# Designing a minibinder against single-stranded DNA-binding protein

The target was single-stranded DNA-binding protein from Alphaproteobacteria.

Target sequence: MSQSVNRAIVIGHLGRDPELAARREGEGKIASFGVATSETWTDRASGERREKTQWHRVVSFNDHLSAVIERRCQKGTLVYVEGHLETRKWTDQQGQDRYVTEIIIDRFDGNLKVLANGRSTGDGRFDEERPSRSAAQRPVPAATSNAQDVDDEIPF

Starting binder: SGPLTPAERAEVIRRMTALSAEEERLYAEYERRFDAGEDTAAIEDEIDEFMVLFWLKMMRYFDLLDQ

This is the structural model for those sequences.
Amino acid sequence: MSQSVNRAIVIGHLGRDPELAARREGEGKIASFGVATSETWTDRASGERREKTQWHRVVSFNDHLSAVIERRCQKGTLVYVEGHLETRKWTDQQGQDRYVTEIIIDRFDGNLKVLANGRSTGDGRFDEERPSRSAAQRPVPAATSNAQDVDDEIPF
Amino acid sequence: SGPLTPAERAEVIRRMTALSAEEERLYAEYERRFDAGEDTAAIEDEIDEFMVLFWLKMMRYFDLLDQ
């Protein structure tokens, strides 16, 4: 009998507001967002502070947590995320296999906790200046975008 | 709407391929700047913005291909 554990835990900040999509009419919403985690250390040779960032794709199929995400999460929110890893395979235009790895918060498993809503940036780990509280005053609206955004959608 | 035609499926795959290539380019530029000791704040902002765009589109494309 084989046993396994597939569990991923990250604590980090949202780099942008999450996106919500209806899966099917009458069903709950799917929330997706990126979580940035950073590791900081002092370089032994130079004495300089170093910081390296990793980005994690998170998707929630849990209706309750998706509602929490919609209500309480935005760019800069610090979250605790617990889910499992899934890798999706697709074949690109050149016939090469490509892989997308996500942290999945399932309908029955996983968790999300909002730990801070942008006010803890005084640590300076995600930016070089004071907290971006004013970003909420001039957000990029979901319906409004730069020249490269949602206009690429296939018209089906 | 119904299942994709072969031409529509090919176009979805082309768009997914372009998004994947852009993601790879952005991460490669982050790593280049990081390894060179350059400031990474601007490329991090770009990746943050791309992650939202990327995921919105890729979710829709996967859904279209799975019909």

All structures and effects on binding described here were computed, not measured.

## The first helix and the target's strands

Binder Tyr30, which packed against target Lys52 and Trp55 and hydrogen-bonded to the Thr53 backbone, was changed to Asn. This variant was predicted to bind far less tightly than its parent, the starting design. No reliable pose emerged, probably because Asn was too short to substitute for the ring.

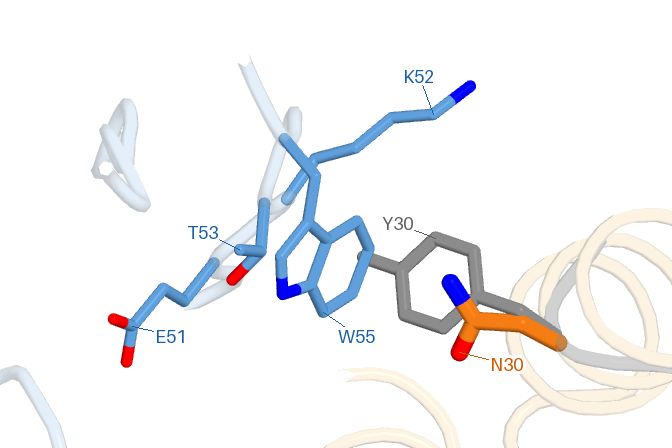
Tyr30 to Asn, laid onto the parent's pose near Lys52, Thr53 and Trp55, with the old side chain gray, the new one orange and target residues blue. Only one of the repeated predictions is pictured each time, with dashes for its possible hydrogen bonds; only those that persist from model to model count as bonds in the text.

Met51, on the binder's second helix against target Trp55 and Arg57, became Leu. The modelled strength of binding persisted, and the parent was kept. Leu touched the same residues, suggesting that either nonpolar chain could serve.

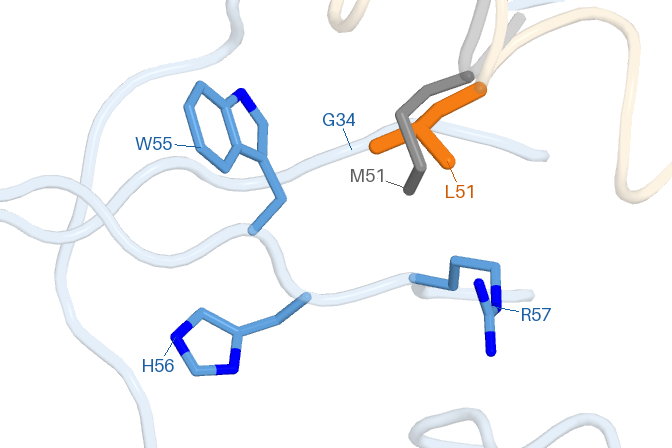
Met51 to Leu, beside target Trp55 and Arg57.

Binder Met16, resting on target Trp90, was replaced with Tyr. Predicted affinity fell sharply. The variant had no dependable pose; a rigid ring may not have fitted where flexible Met did.

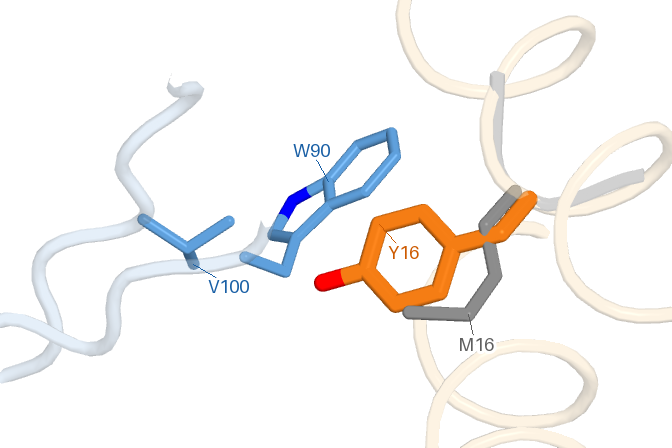
Met16 to Tyr, near target Trp90 and Val100.

Binder Glu24, salt-bridged to target Arg98, was shortened to Asp. Relative to the parent, this seemed to favor complex formation in the model, and the variant became the new parent. The bridge survived, and binder Ser20 gained a hydrogen bond to Arg98. The shorter acid perhaps held the arginine within reach of both.

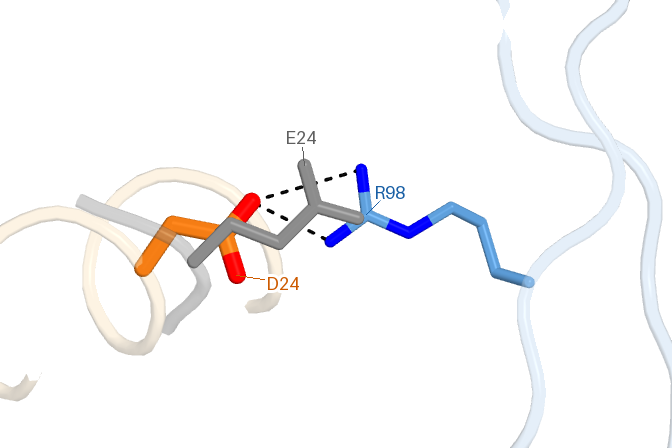
Glu24 to Asp, with target Arg98.

## The target's tail and the Trp41 patch

Binder Arg15 lay against Asp151, Glu153 and Ile154 in the target's tail, hydrogen-bonding to the Asp151 backbone. With Arg15 changed to Phe, affinity was estimated to be far below the parent's. No convincing pose was found, plausibly because an uncharged ring suited this acidic stretch poorly.

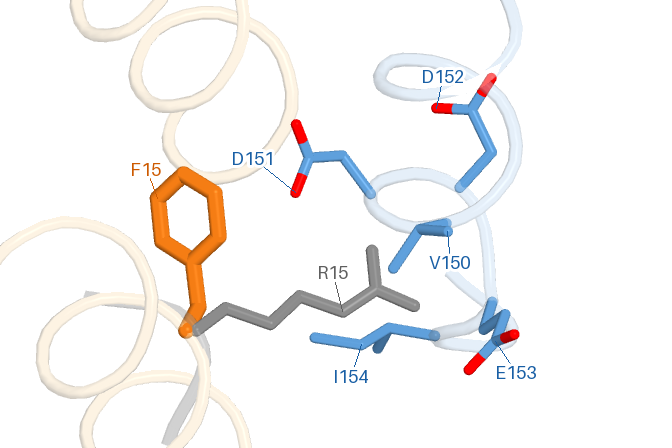
Arg15 to Phe, laid onto the parent's pose beside target residues Val150 to Ile154.

Binder Phe34 packed on target Trp41, Arg50 and Lys52, with a backbone hydrogen bond to Arg50. The Phe34 to Val variant was predicted to bind about as tightly as the parent and was not adopted. Val only grazed target Glu51, and binder Tyr30 lost contact with Lys52, so this patch apparently contributed less than its contacts suggested.

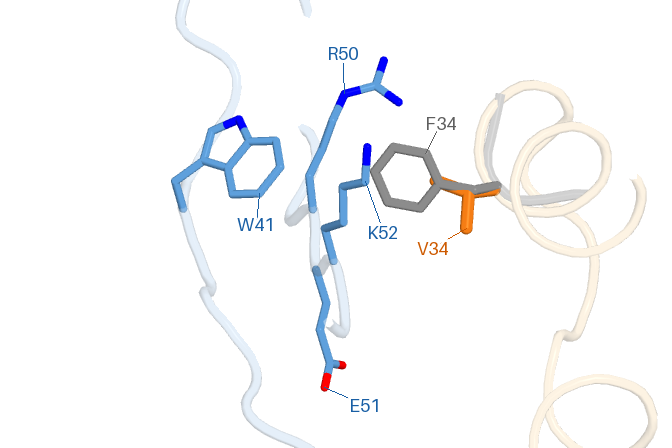
Phe34 to Val, near target Trp41, Arg50, Glu51 and Lys52.

## The second helix and the surface around Trp90

The next variant combined Phe62 to Glu with Gln67 to Asp. Binder Phe62 had packed on target Arg88, Trp90 and Val100, while terminal Gln67 had no stable partner. The computed strength of binding shrank greatly. Glu62 formed a salt bridge with Arg88 but gave up the packing, and Asp67 remained unengaged. Lost nonpolar contact was the likelier cause, although the replacements were not separated.

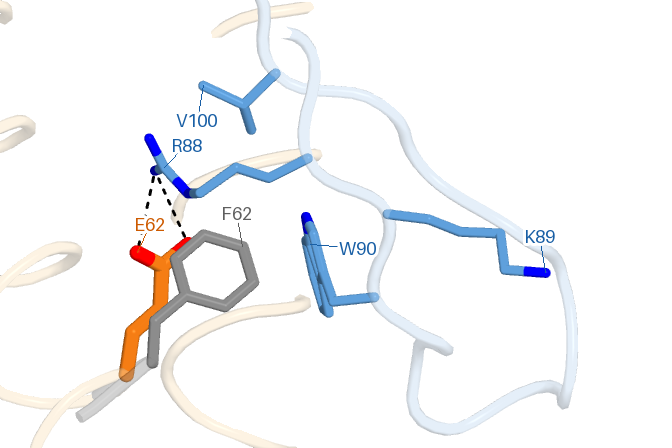
Phe62 to Glu, beside target Arg88, Trp90 and Val100.

Binder Trp55, which lay on target Arg57 and Val100, became Asp, while binder Leu56, which touched target Glu19 and Ser32, became Tyr. Predicted affinity dropped steeply. No trustworthy pose remained. Removing a large ring or crowding the neighboring site could each have been responsible.

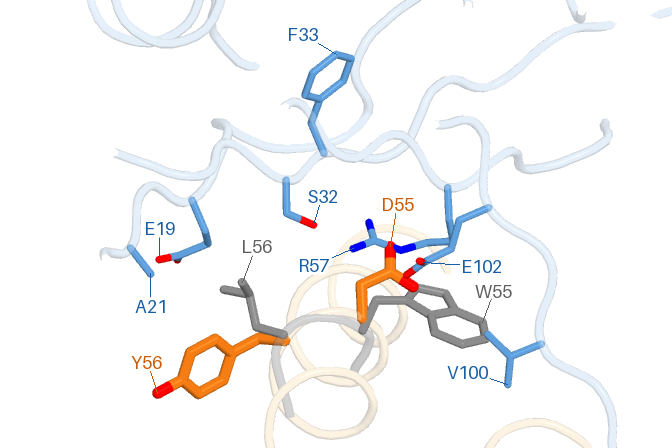
Trp55 to Asp and Leu56 to Tyr, laid onto the parent's pose near target Glu19, Ser32, Arg57 and Val100.

Binder Phe62, still on target Arg88, Trp90 and Val100, was next changed to Met. In the model this seemed to leave complex formation unaffected, and the parent stayed. Met kept the packing on Arg88 and Trp90 but not Val100, while binder Asp63 gained a salt bridge to Arg88. An aromatic ring was apparently unnecessary here.

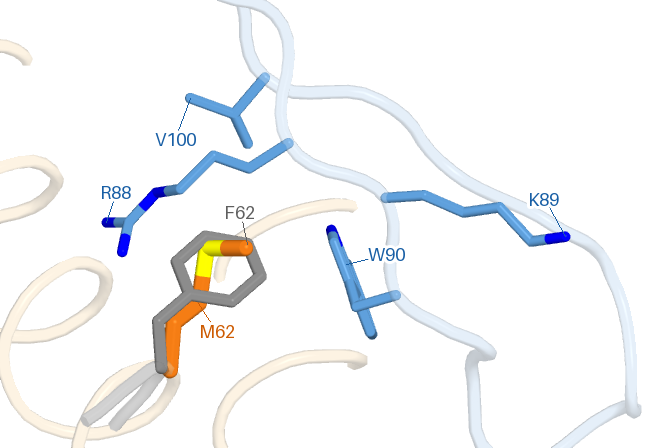
Phe62 to Met, beside target Arg88, Trp90 and Val100.

Tyr27 to Phe was paired with Met59 to Arg. Binder Tyr27 had touched target Trp55, and binder Met59 had touched target Ile30 and Val59. Affinity was estimated to be higher than the parent's, and both replacements were carried forward. Phe27 stayed on Trp55, Arg59 kept only the Val59 contact, and binder Glu49 gained a salt bridge to target Arg16. That bridge may have helped, but neither replacement could be credited alone.

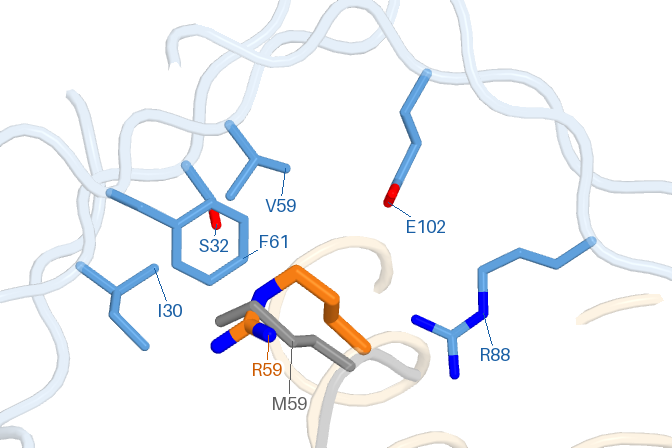
Met59 to Arg, near target Ile30, Val59, Arg88 and Glu102.

## The Gln93 loop and the binder's ends

Binder Thr17 packed on target Asp92 and Gln93 and hydrogen-bonded to the Gln93 backbone. The Thr17 to Lys variant was predicted to bind less tightly than the parent and was dropped. Lys reached target Trp90, Asp92 and Gln94, but binder Ile13 and Arg14 lost their packing on Gln93. Compact Thr probably let the loop sit more snugly against the helix.

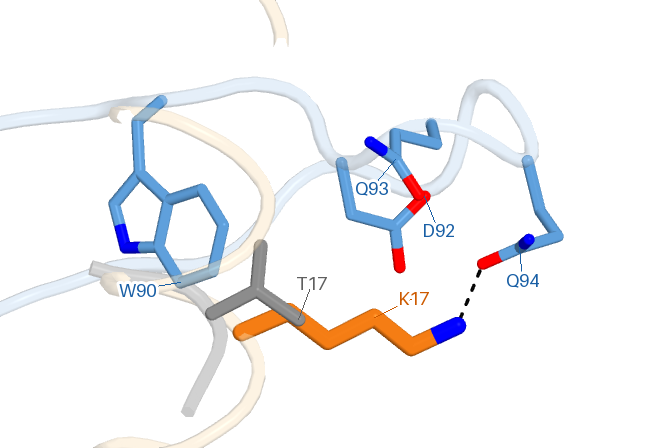
Thr17 to Lys, with target Trp90, Asp92, Gln93 and Gln94.

Binder Asp66, salt-bridged to target Arg88, was trimmed to Ala. The modelled strength of binding held, and the parent was retained. Ala made no lasting contact, while binder Arg60 gained a hydrogen bond to the target's Phe156 backbone. The lost bridge was apparently either minor or compensated.

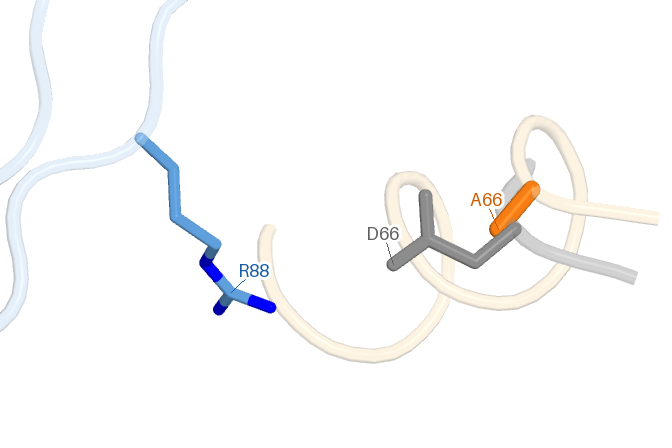
Asp66 to Ala, near target Arg88.

Binder Leu64, against the target's terminal Phe156, became Met. Predicted affinity held steady, so the parent again stayed. Met also reached target Ile154, but extra contact with a presumably mobile tail seemed to add little.

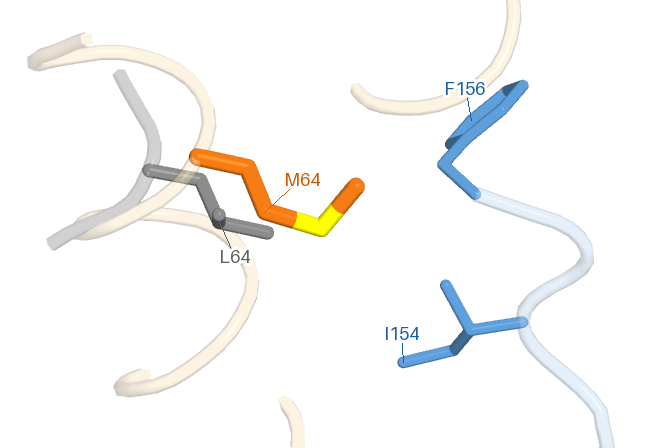
Leu64 to Met, with target Ile154 and Phe156.

Leu4, in the binder's opening loop, also touched target Phe156 and was changed to Lys. Modelled complex formation seemed unaffected, and the replacement was not kept. Lys still packed on the ring, probably through the hydrocarbon part of its chain.

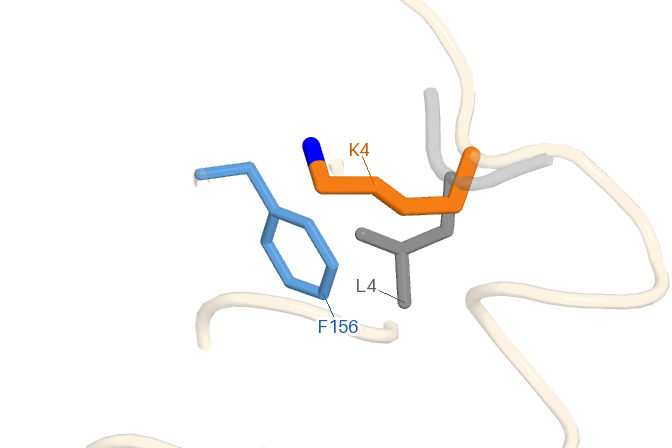
Leu4 to Lys, beside target Phe156.

## Along the second helix

Binder Ile47, which packed on target Trp55, was replaced with Pro. The variant's estimated affinity was far lower than the parent's. The pose shifted, Pro made no consistent contact, and binder Phe27 and Phe34 came away from target Trp55 and Trp41, respectively. Lacking a backbone amide hydrogen, Pro probably distorted the helix besides removing the packing.

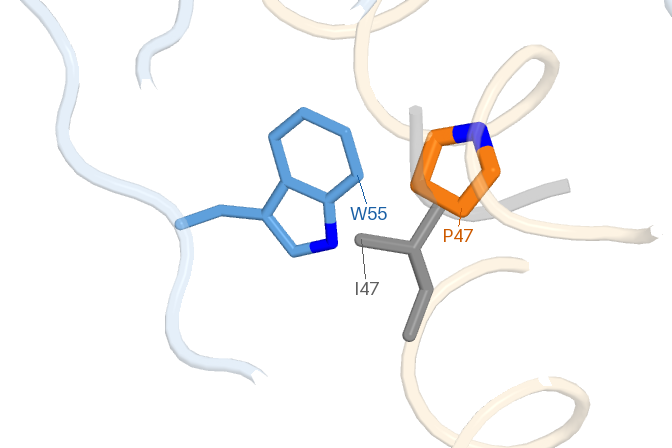
Ile47 to Pro, near target Trp55.

Binder Phe62, on target Arg88, Trp90 and Val100, was now changed to Leu. This variant was predicted to bind more tightly than the parent and took its place. Leu preserved that packing and added a backbone hydrogen bond to Arg88, while binder Asp63 and Arg60 gained salt bridges to target Arg88 and Asp151, respectively. Unlike Glu it stayed nonpolar, and unlike Met it retained Val100; being smaller than Phe, it may have allowed a closer approach.

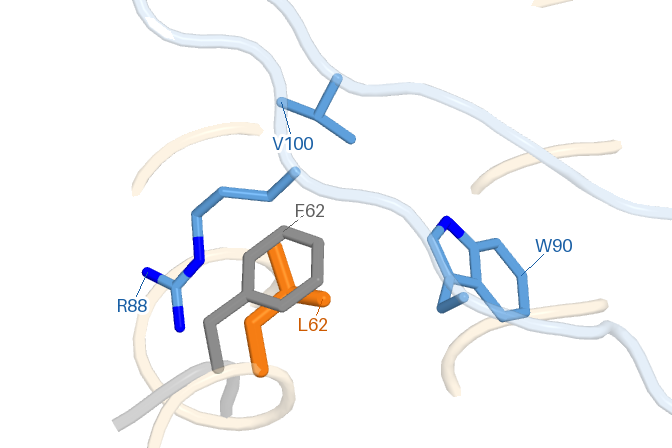
Phe62 to Leu, with target Arg88, Trp90 and Val100.

Binder Phe50, which had no regular contact with the target, became Arg. The computed strength of binding grew, and the replacement was kept. Arg had no regular partner either, so its contacts did not explain the gain. Elsewhere, binder Glu44 gained a hydrogen bond to target Thr53 and binder Glu49 a salt bridge to target Lys75, while Arg60 lost its bridge to Asp151.

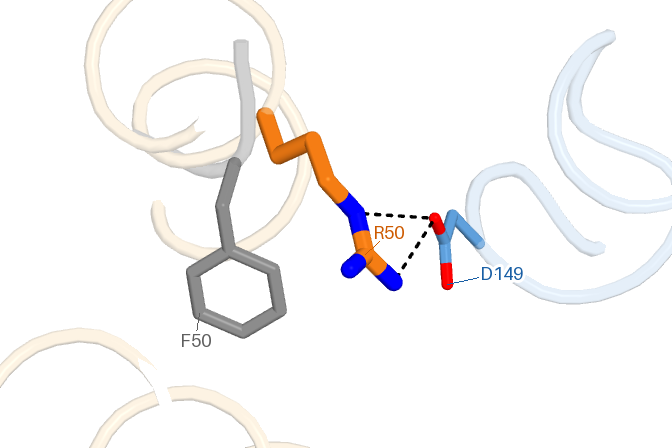
Phe50 to Arg, with the old binder laid onto the new pose, near target Asp149.

## What the target wants from a binder

The best design carried Glu24 to Asp, Tyr27 to Phe, Phe50 to Arg, Met59 to Arg and Phe62 to Leu. It had a confidently modelled interface and was predicted to bind far better than the starting design.

Final binder: SGPLTPAERAEVIRRMTALSAEEDRLFAEYERRFDAGEDTAAIEDEIDERMVLFWLKMRRYLDLLDQ

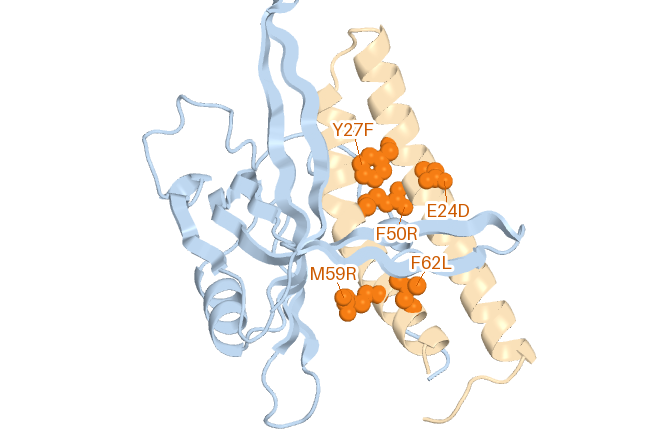
The whole final complex, with the target pale blue, the binder pale orange and side chains that differ from the start as orange spheres.

The predictions favored nonpolar packing around two target tryptophans. Target Trp55 was covered by binder Phe27, Tyr30 and Ile47, and target Trp90 by flexible Met16 and by position 62, where Leu did best. Around these, they favored short acidic Asp24 facing target Arg98, basic Arg15 facing the acidic tail, and compact Thr17 against the Gln93 loop. Arg50 was also preferred, for unclear reasons, while binder positions 4, 34, 51, 64 and 66 tolerated the replacements tried.

The predictions argued against a small polar residue at binder position 30, an aromatic ring at 15 or 16, long Lys at 17, and Pro within the second helix. Acids in place of the binder's Trp55 or Phe62 also looked best avoided, although each was tested only alongside another replacement.